Q: Which surface of the antitoxin HicB does this 70-residue minibinder cover?

Target: MTLYTADAVRDGRWWLLTVDGVGATQSRSLKDAPDAVRGLVSAMQDVDPSTVEVTIHPQIGTDLLEHVEAARESVVRAARLQADAAAQSRAAARELLSIGLTGKDIATILDVSPQRVSQLLAS

Starting binder: MSYSELRAREYPRASEEAKERARRKFRAMGYTPEEIRRAEEFIRAGEAPEDERLLHLVFYFFSFVMRLEQ

A model of the two together, with the target as the first chain:
Amino acid sequence: MTLYTADAVRDGRWWLLTVDGVGATQSRSLKDAPDAVRGLVSAMQDVDPSTVEVTIHPQIGTDLLEHVEAARESVVRAARLQADAAAQSRAAARELLSIGLTGKDIATILDVSPQRVSQLLAS
Amino acid sequence: MSYSELRAREYPRASEEAKERARRKFRAMGYTPEEIRRAEEFIRAGEAPEDERLLHLVFYFFSFVMRLEQ
Repeated sequence: MTLYTADAVRDGRWWLLTVDGVGATQSRSLKDAPDAVRGLVSAMQDVDPSTVEVTIHPQIGTDLLEHVEAARESVVRAARLQADAAAQSRAAARELLSIGLTGKDIATILDVSPQRVSQLLAS
Repeated sequence: MSYSELRAREYPRASEEAKERARRKFRAMGYTPEEIRRAEEFIRAGEAPEDERLLHLVFYFFSFVMRLEQ
């Protein structure tokens, strides 16, 4: 596996994809760009496209890239927090059950639906 | 200038030796002589075909010729 990096610059309705030391190609979308670059590398280097790994670097300006990265990090952090909250809720529900509380009481204490309590205790 | 326009400008300047080497290479990869002739026509016209296979040939063939000319 060899890793290639392509810079993607907007050119009309195309993304112009340049790979240093290899050449250039185009794709209509960033989603299609890795396949387009694999085809370019395969043709230029006489290698099987399945052995080619590709990273696409869109050239969209530094400020916008920072905003995009911050948004991505926020999504990951939110998912992590949700997983942590679920784990803490499971532990709390199990402890409350162990001291004899009903699922109805547990739901009231945890401020969740009784259905959610059942899910927590089943996990 | 669009990259399609650049292809049309630069391709005629490439040597016939580079073009012939590219033709042999892409024939060996399985492209037919007709597909290659059509791709060269699109390159000279500064246009992009609708057919995906021919489109990829246009892009890769041109890149190969330019690499030989560097």

A: It covers a patch of strands and neighbouring helix. The target's strands present D11, W14, L16 and A24 to Q26, while the helix offers A36, G39, L40, A43 and M44, with acidic D46 just beyond. All structures and outcomes here come from computed predictions, and none is measured.

Q: Does the first trial, K25L in the binder's second helix, help or harm binding?

A: It harms predicted binding greatly. The lysine forms a salt bridge with target D46 and a hydrogen bond to the backbone of target A43. Leucine's side chain can do neither, and the variant cannot be placed reliably on the target. The starting design remains the current lead.

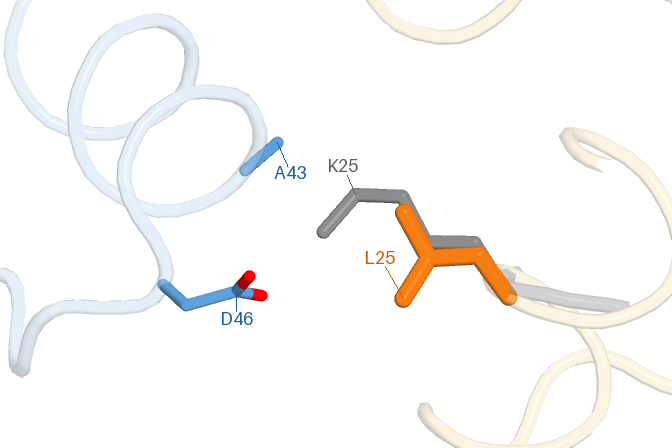
K25L is overlaid on the earlier pose, with the old side chain gray, the new one orange and target A43 and D46 blue. Dashes in these pictures mark polar contacts in a single prediction; a bond that most other predictions lack is treated as absent in the text.

Q: How does E35Q+F59A+S63A rank against the current lead?

A: Above it in predicted binding, so it takes over. In helix 4, position 59 trades phenylalanine's packing against target W14 and Q26 for alanine's against T25. Position 63 loses a hydrogen bond to the target A24 backbone but still touches M44, and position 35, in helix 3, has no lasting contact either way. Binder E50 gains a salt bridge with target R13, binder L55 reaches target Q26, and binder E52 nears the similarly charged target D32. No single edit can take the credit.

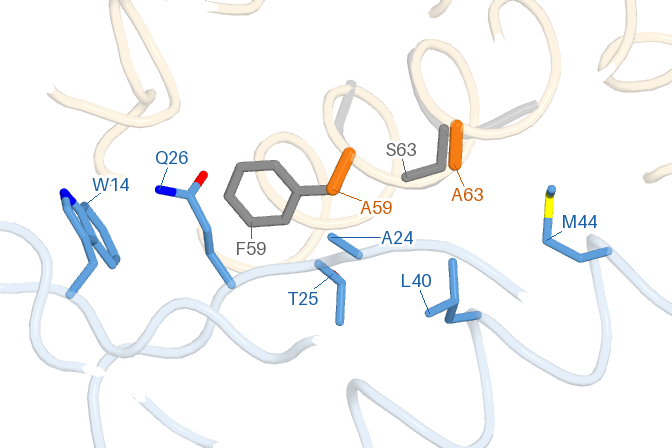
F59A+S63A is shown with target W14, A24, T25, Q26 and M44.

Q: Is going smaller still, with A63G, favourable?

A: No, it is predicted to be highly unfavourable. Alanine's methyl group rests against target M44, which glycine only grazes. Lost packing and glycine's tendency to loosen helices probably outweigh the new hydrogen bonds from binder E50 and R67 to target R28 and G21.

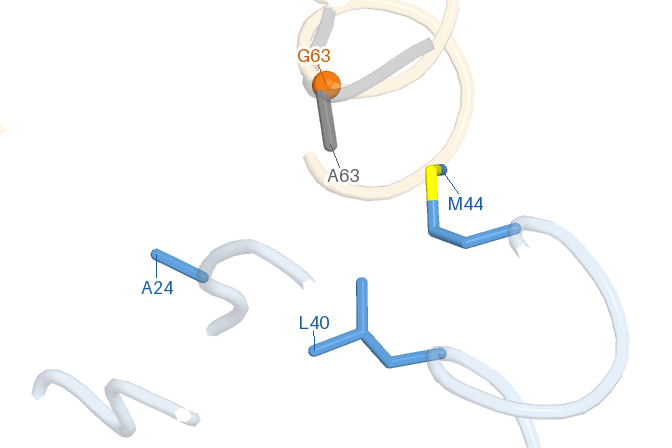
A63G appears beside target A24, L40 and M44.

Q: Does F64R leave binding unchanged?

A: No, modelled binding falls sharply. Arginine keeps this helix 4 position against target M44 and adds bonds to D46 and the A43 backbone. Those are also the partners of binder K25, which loses its hydrogen bond, so the two positive side chains may be competing.

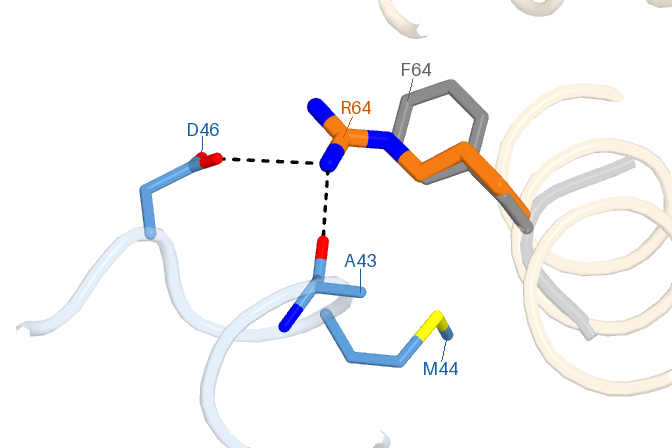
F64R is drawn with target A43, M44 and D46.

Q: Does F26I+A48V+R67F help or harm?

A: It does great harm in the prediction. Binder position 26 loses its faint touch on target A43, while valine in the loop at 48 reaches target Q26 as well as W14. Phenylalanine at 67 gives up a hydrogen bond to the target M44 backbone and lies against G23, M44 and V75. The binder shifts, and its K25 loses hold of target A43 and D46. That may explain the drop, but the responsible edit is unclear.

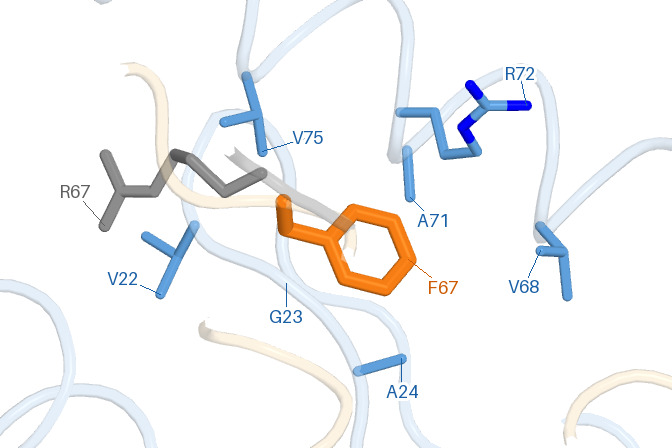
R67F is shown near target G23, V68 and V75, with the old binder overlaid on the new pose.

Q: Where does K25Q rank?

A: Far below the current lead in computed binding. Glutamine can donate hydrogen bonds, yet it keeps neither lysine's bond to the target A43 backbone nor any link to D46. The site appears to need lysine's reach and positive charge.

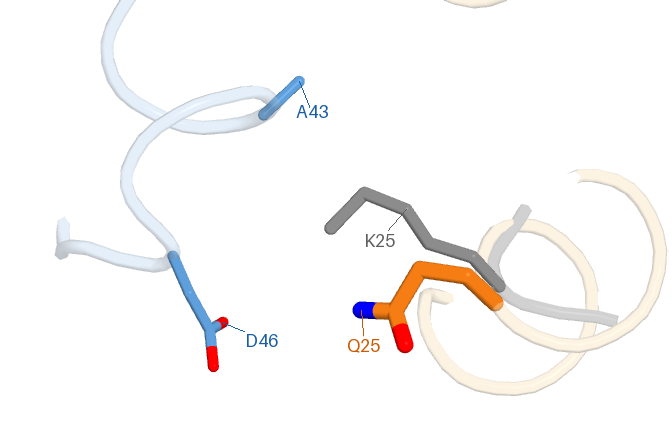
K25Q appears with target A43 and D46.

Q: Is S4N, in the first helix, a favourable edit?

A: Yes, the prediction favours it, and it joins the current lead. Serine only brushes target D11 and Q26, whereas asparagine hydrogen-bonds to Q26. The longer amide side chain seems to span a gap that the hydroxyl cannot.

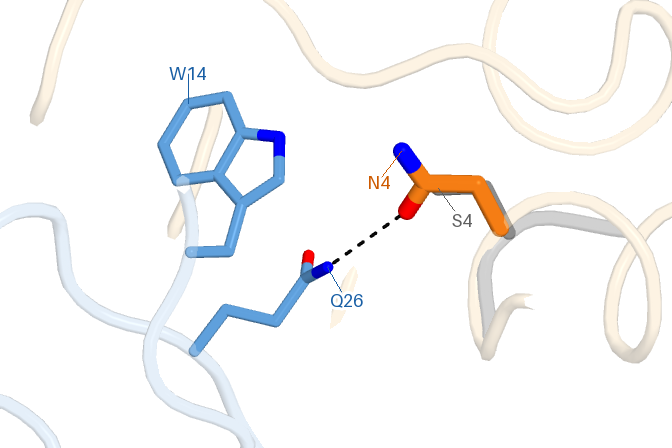
S4N is drawn beside target W14 and Q26.

Q: Does binding stay the same with A59D?

A: Yes, it is expected to stay about the same, so alanine is kept. Aspartate retains the packing against target T25 and adds hydrogen bonds to T25 and Q26. Other contacts form nearby, but binder R7 loses target Q26 and binder A48 loses target W14. Those losses, and the cost of stripping water from a charge, may cancel the gains.

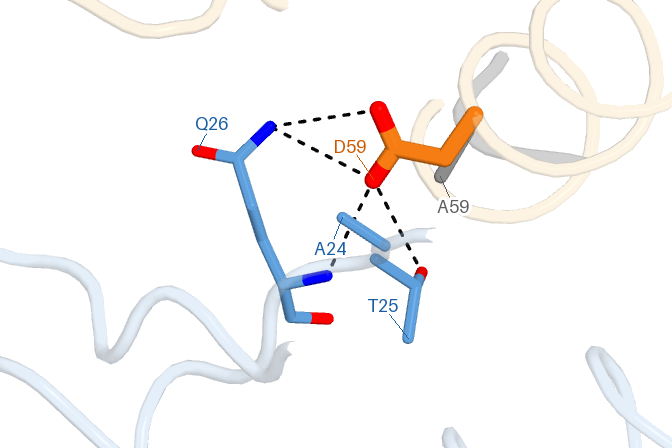
A59D is shown against target A24, T25 and Q26.

Q: Is R67W a help or a harm?

A: A harm to predicted binding. Both side chains lie against target M44 from the end of helix 4, so the contacts do not explain the difference.

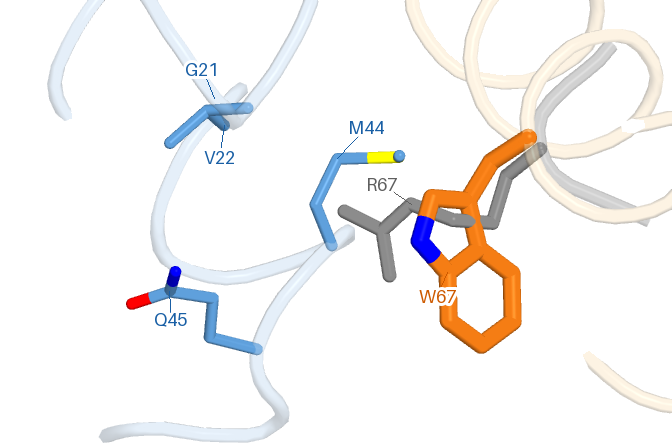
R67W appears among target G21, V22, M44 and Q45.

Q: How does A48L compare with the current lead?

A: It is roughly level in the prediction and is not carried forward. Alanine in this loop touches target W14, and leucine extends to Q26 too. There seems to be room for a larger side chain, but little reward.

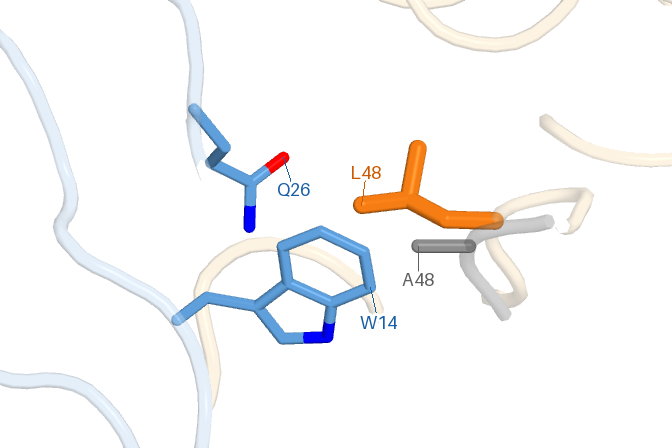
A48L is drawn with target W14 and Q26.

Q: Would N4E be favourable?

A: No, it is modelled as unfavourable. The hydrogen bond to target Q26 gives way to one with W14, and glutamate brings its negative charge close to target D11. Repulsion and the lost bond could both contribute.

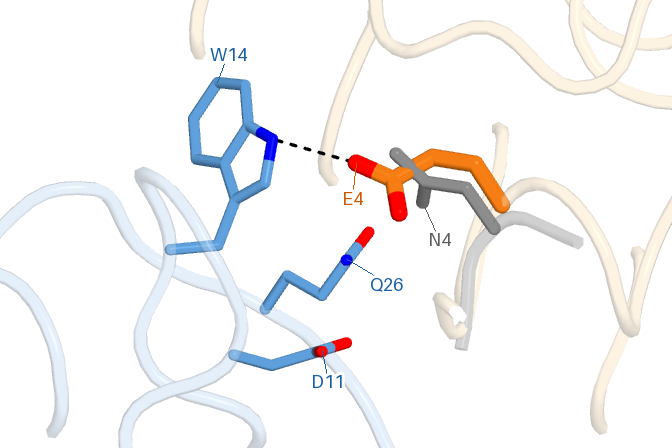
N4E is shown near target D11, W14 and Q26.

Q: Does R67K leave binding where it is?

A: Yes, predicted binding is essentially unchanged, and arginine stays. Lysine also rests against target M44 and adds a hydrogen bond to its backbone. One long, flexible, positive side chain apparently substitutes for the other.

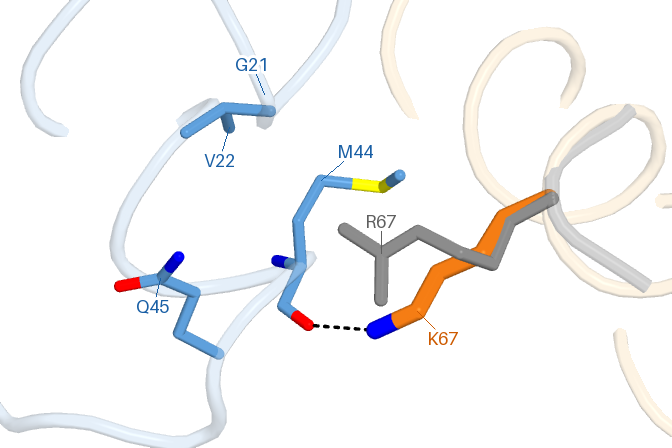
R67K appears beside target G21, V22, M44 and Q45.

Q: Does N4M help or hurt?

A: It hurts computed binding. Methionine leans on target W14 but cannot replace asparagine's hydrogen bond to Q26, and binder E50 loses its salt bridge with target R13. Together with N4E, this suggests that Q26 is the useful partner for this position.

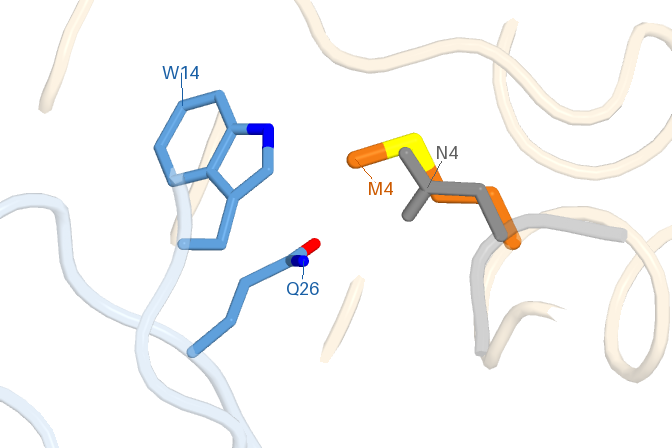
N4M is drawn next to target W14 and Q26.

Q: Where does Y60W, in the middle of helix 4, rank?

A: About level with the current lead in modelled binding, so tyrosine remains. Tyrosine lies across target T25, G39, L40 and A43 and hydrogen-bonds to the A36 backbone. Tryptophan keeps that bond, adds one to T25 and covers A36, G39 and L40. Either ring offers a broad face with a donor, which probably suits the flat spot at the target's glycine.

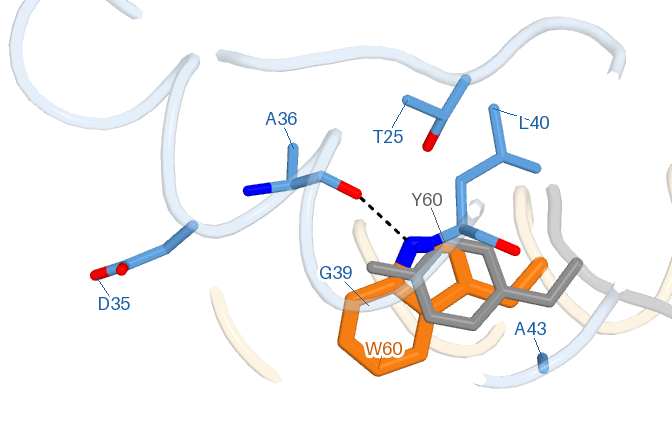
Y60W is shown with target T25, A36, G39, L40 and A43.

Q: Is Y3I+H56V+R67V a favourable combination?

A: No, it is predicted to be very unfavourable. In the current lead, binder Y3 has a backbone hydrogen bond with target D11 and touches L16, A24 and Q26, while binder H56 and R67 meet target A36 and M44. The variant has no dependable placement. Its shorter, beta-branched residues may lose reach and weaken the helices, but their effects cannot be separated.

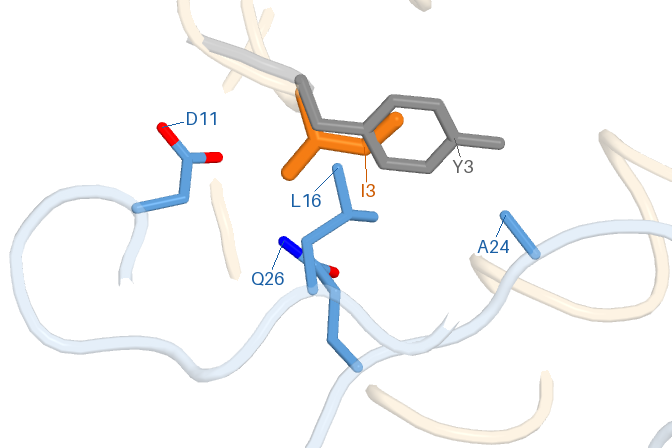
Y3I is overlaid on the earlier pose beside target D11, L16, A24 and Q26.

Q: Is binding unchanged by Y60L?

A: No, it is expected to go down. Leucine still touches target G39 and L40 but loses T25, A43 and the hydrogen bond to the A36 backbone, and new packing elsewhere does not compensate. Since tryptophan is tolerated, ring size, the donor or both likely matter.

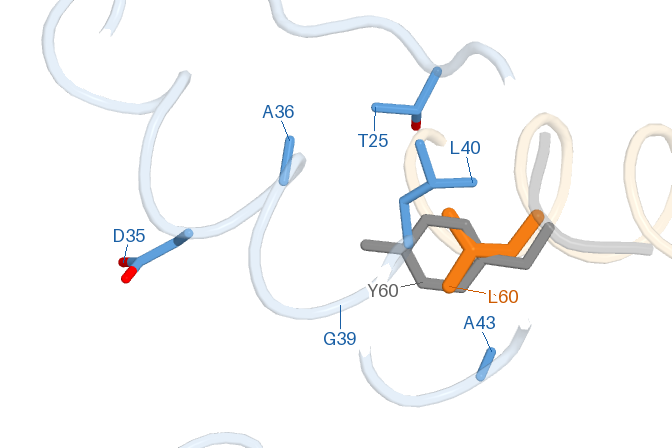
Y60L appears with target T25, A36, G39, L40 and A43.

Q: Does A59N help or harm?

A: It helps predicted binding and enters the current lead. Asparagine keeps alanine's contact with target T25 and both touches and hydrogen-bonds to Q26, though binder Y60 loses target T25. Given that aspartate brings no gain, the advantage may lie in hydrogen bonding without burying a charge.

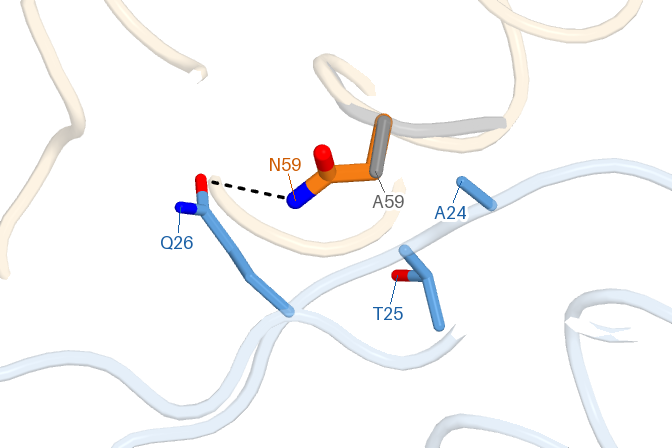
A59N is drawn against target A24, T25 and Q26.

Q: How does L55K rank?

A: Far below the current lead in the prediction. Leucine, early in helix 4, sits against target W14 and Q26, and lysine keeps only W14. Binder N59 switches its hydrogen bond from target Q26 to T25, while binder Y3 gains some packing. A charge is probably a poor fit at this hydrophobic contact.

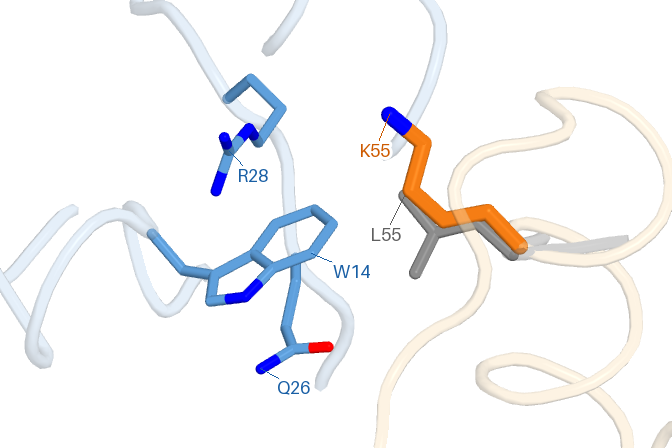
L55K is shown near target W14, Q26 and R28.

Q: Is K25N+A48Y+A63M favourable?

A: No, computed binding is much worse, and no trustworthy bound arrangement emerges. The edits remove the lysine that engages target A43 and D46 and put bulky residues where alanines meet target W14 and M44. Earlier trials suggest that losing the lysine could suffice, so the other edits cannot be judged individually.

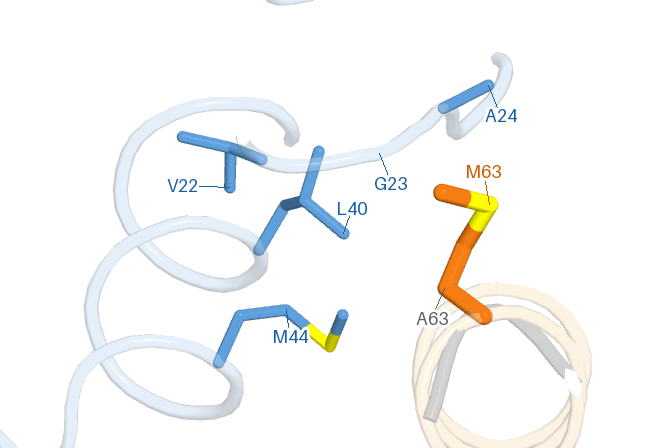
A63M is overlaid on the earlier pose near target A24, L40 and M44.

Q: Which design is best overall?

A: The one carrying S4N+E35Q+F59N+S63A relative to the start. Its predicted binding is far better than the starting design's, and its interface is modelled with confidence.

Final binder: MSYNELRAREYPRASEEAKERARRKFRAMGYTPEQIRRAEEFIRAGEAPEDERLLHLVNYFFAFVMRLEQ

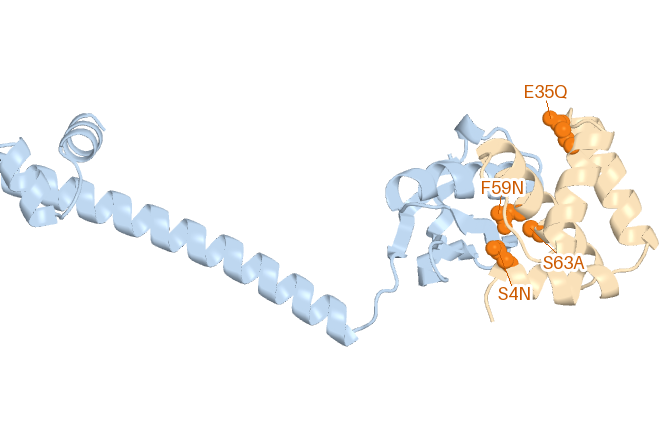
The final complex shows the target in pale blue and the binder in pale orange, with side chains that differ from the start as orange spheres.

Q: What does this target want from a binder?

A: Along the target's helix, the predictions favour lysine at binder position 25 to engage A43 and D46, an aromatic hydrogen-bond donor at 60 over G39 and L40, and alanine at 63 and phenylalanine at 64 against M44. Arginine or lysine serves at 67. On the target's strands, they favour leucine at 55 against W14 and Q26, with neutral asparagines at 4 and 59 bonding to Q26.

They argue against replacing the binder's K25, and against glutamate or methionine at 4, lysine at 55, leucine at 60, glycine at 63, arginine at 64 and tryptophan at 67. Extra contacts alone, as with leucine at 48 or aspartate at 59, need not improve predicted binding.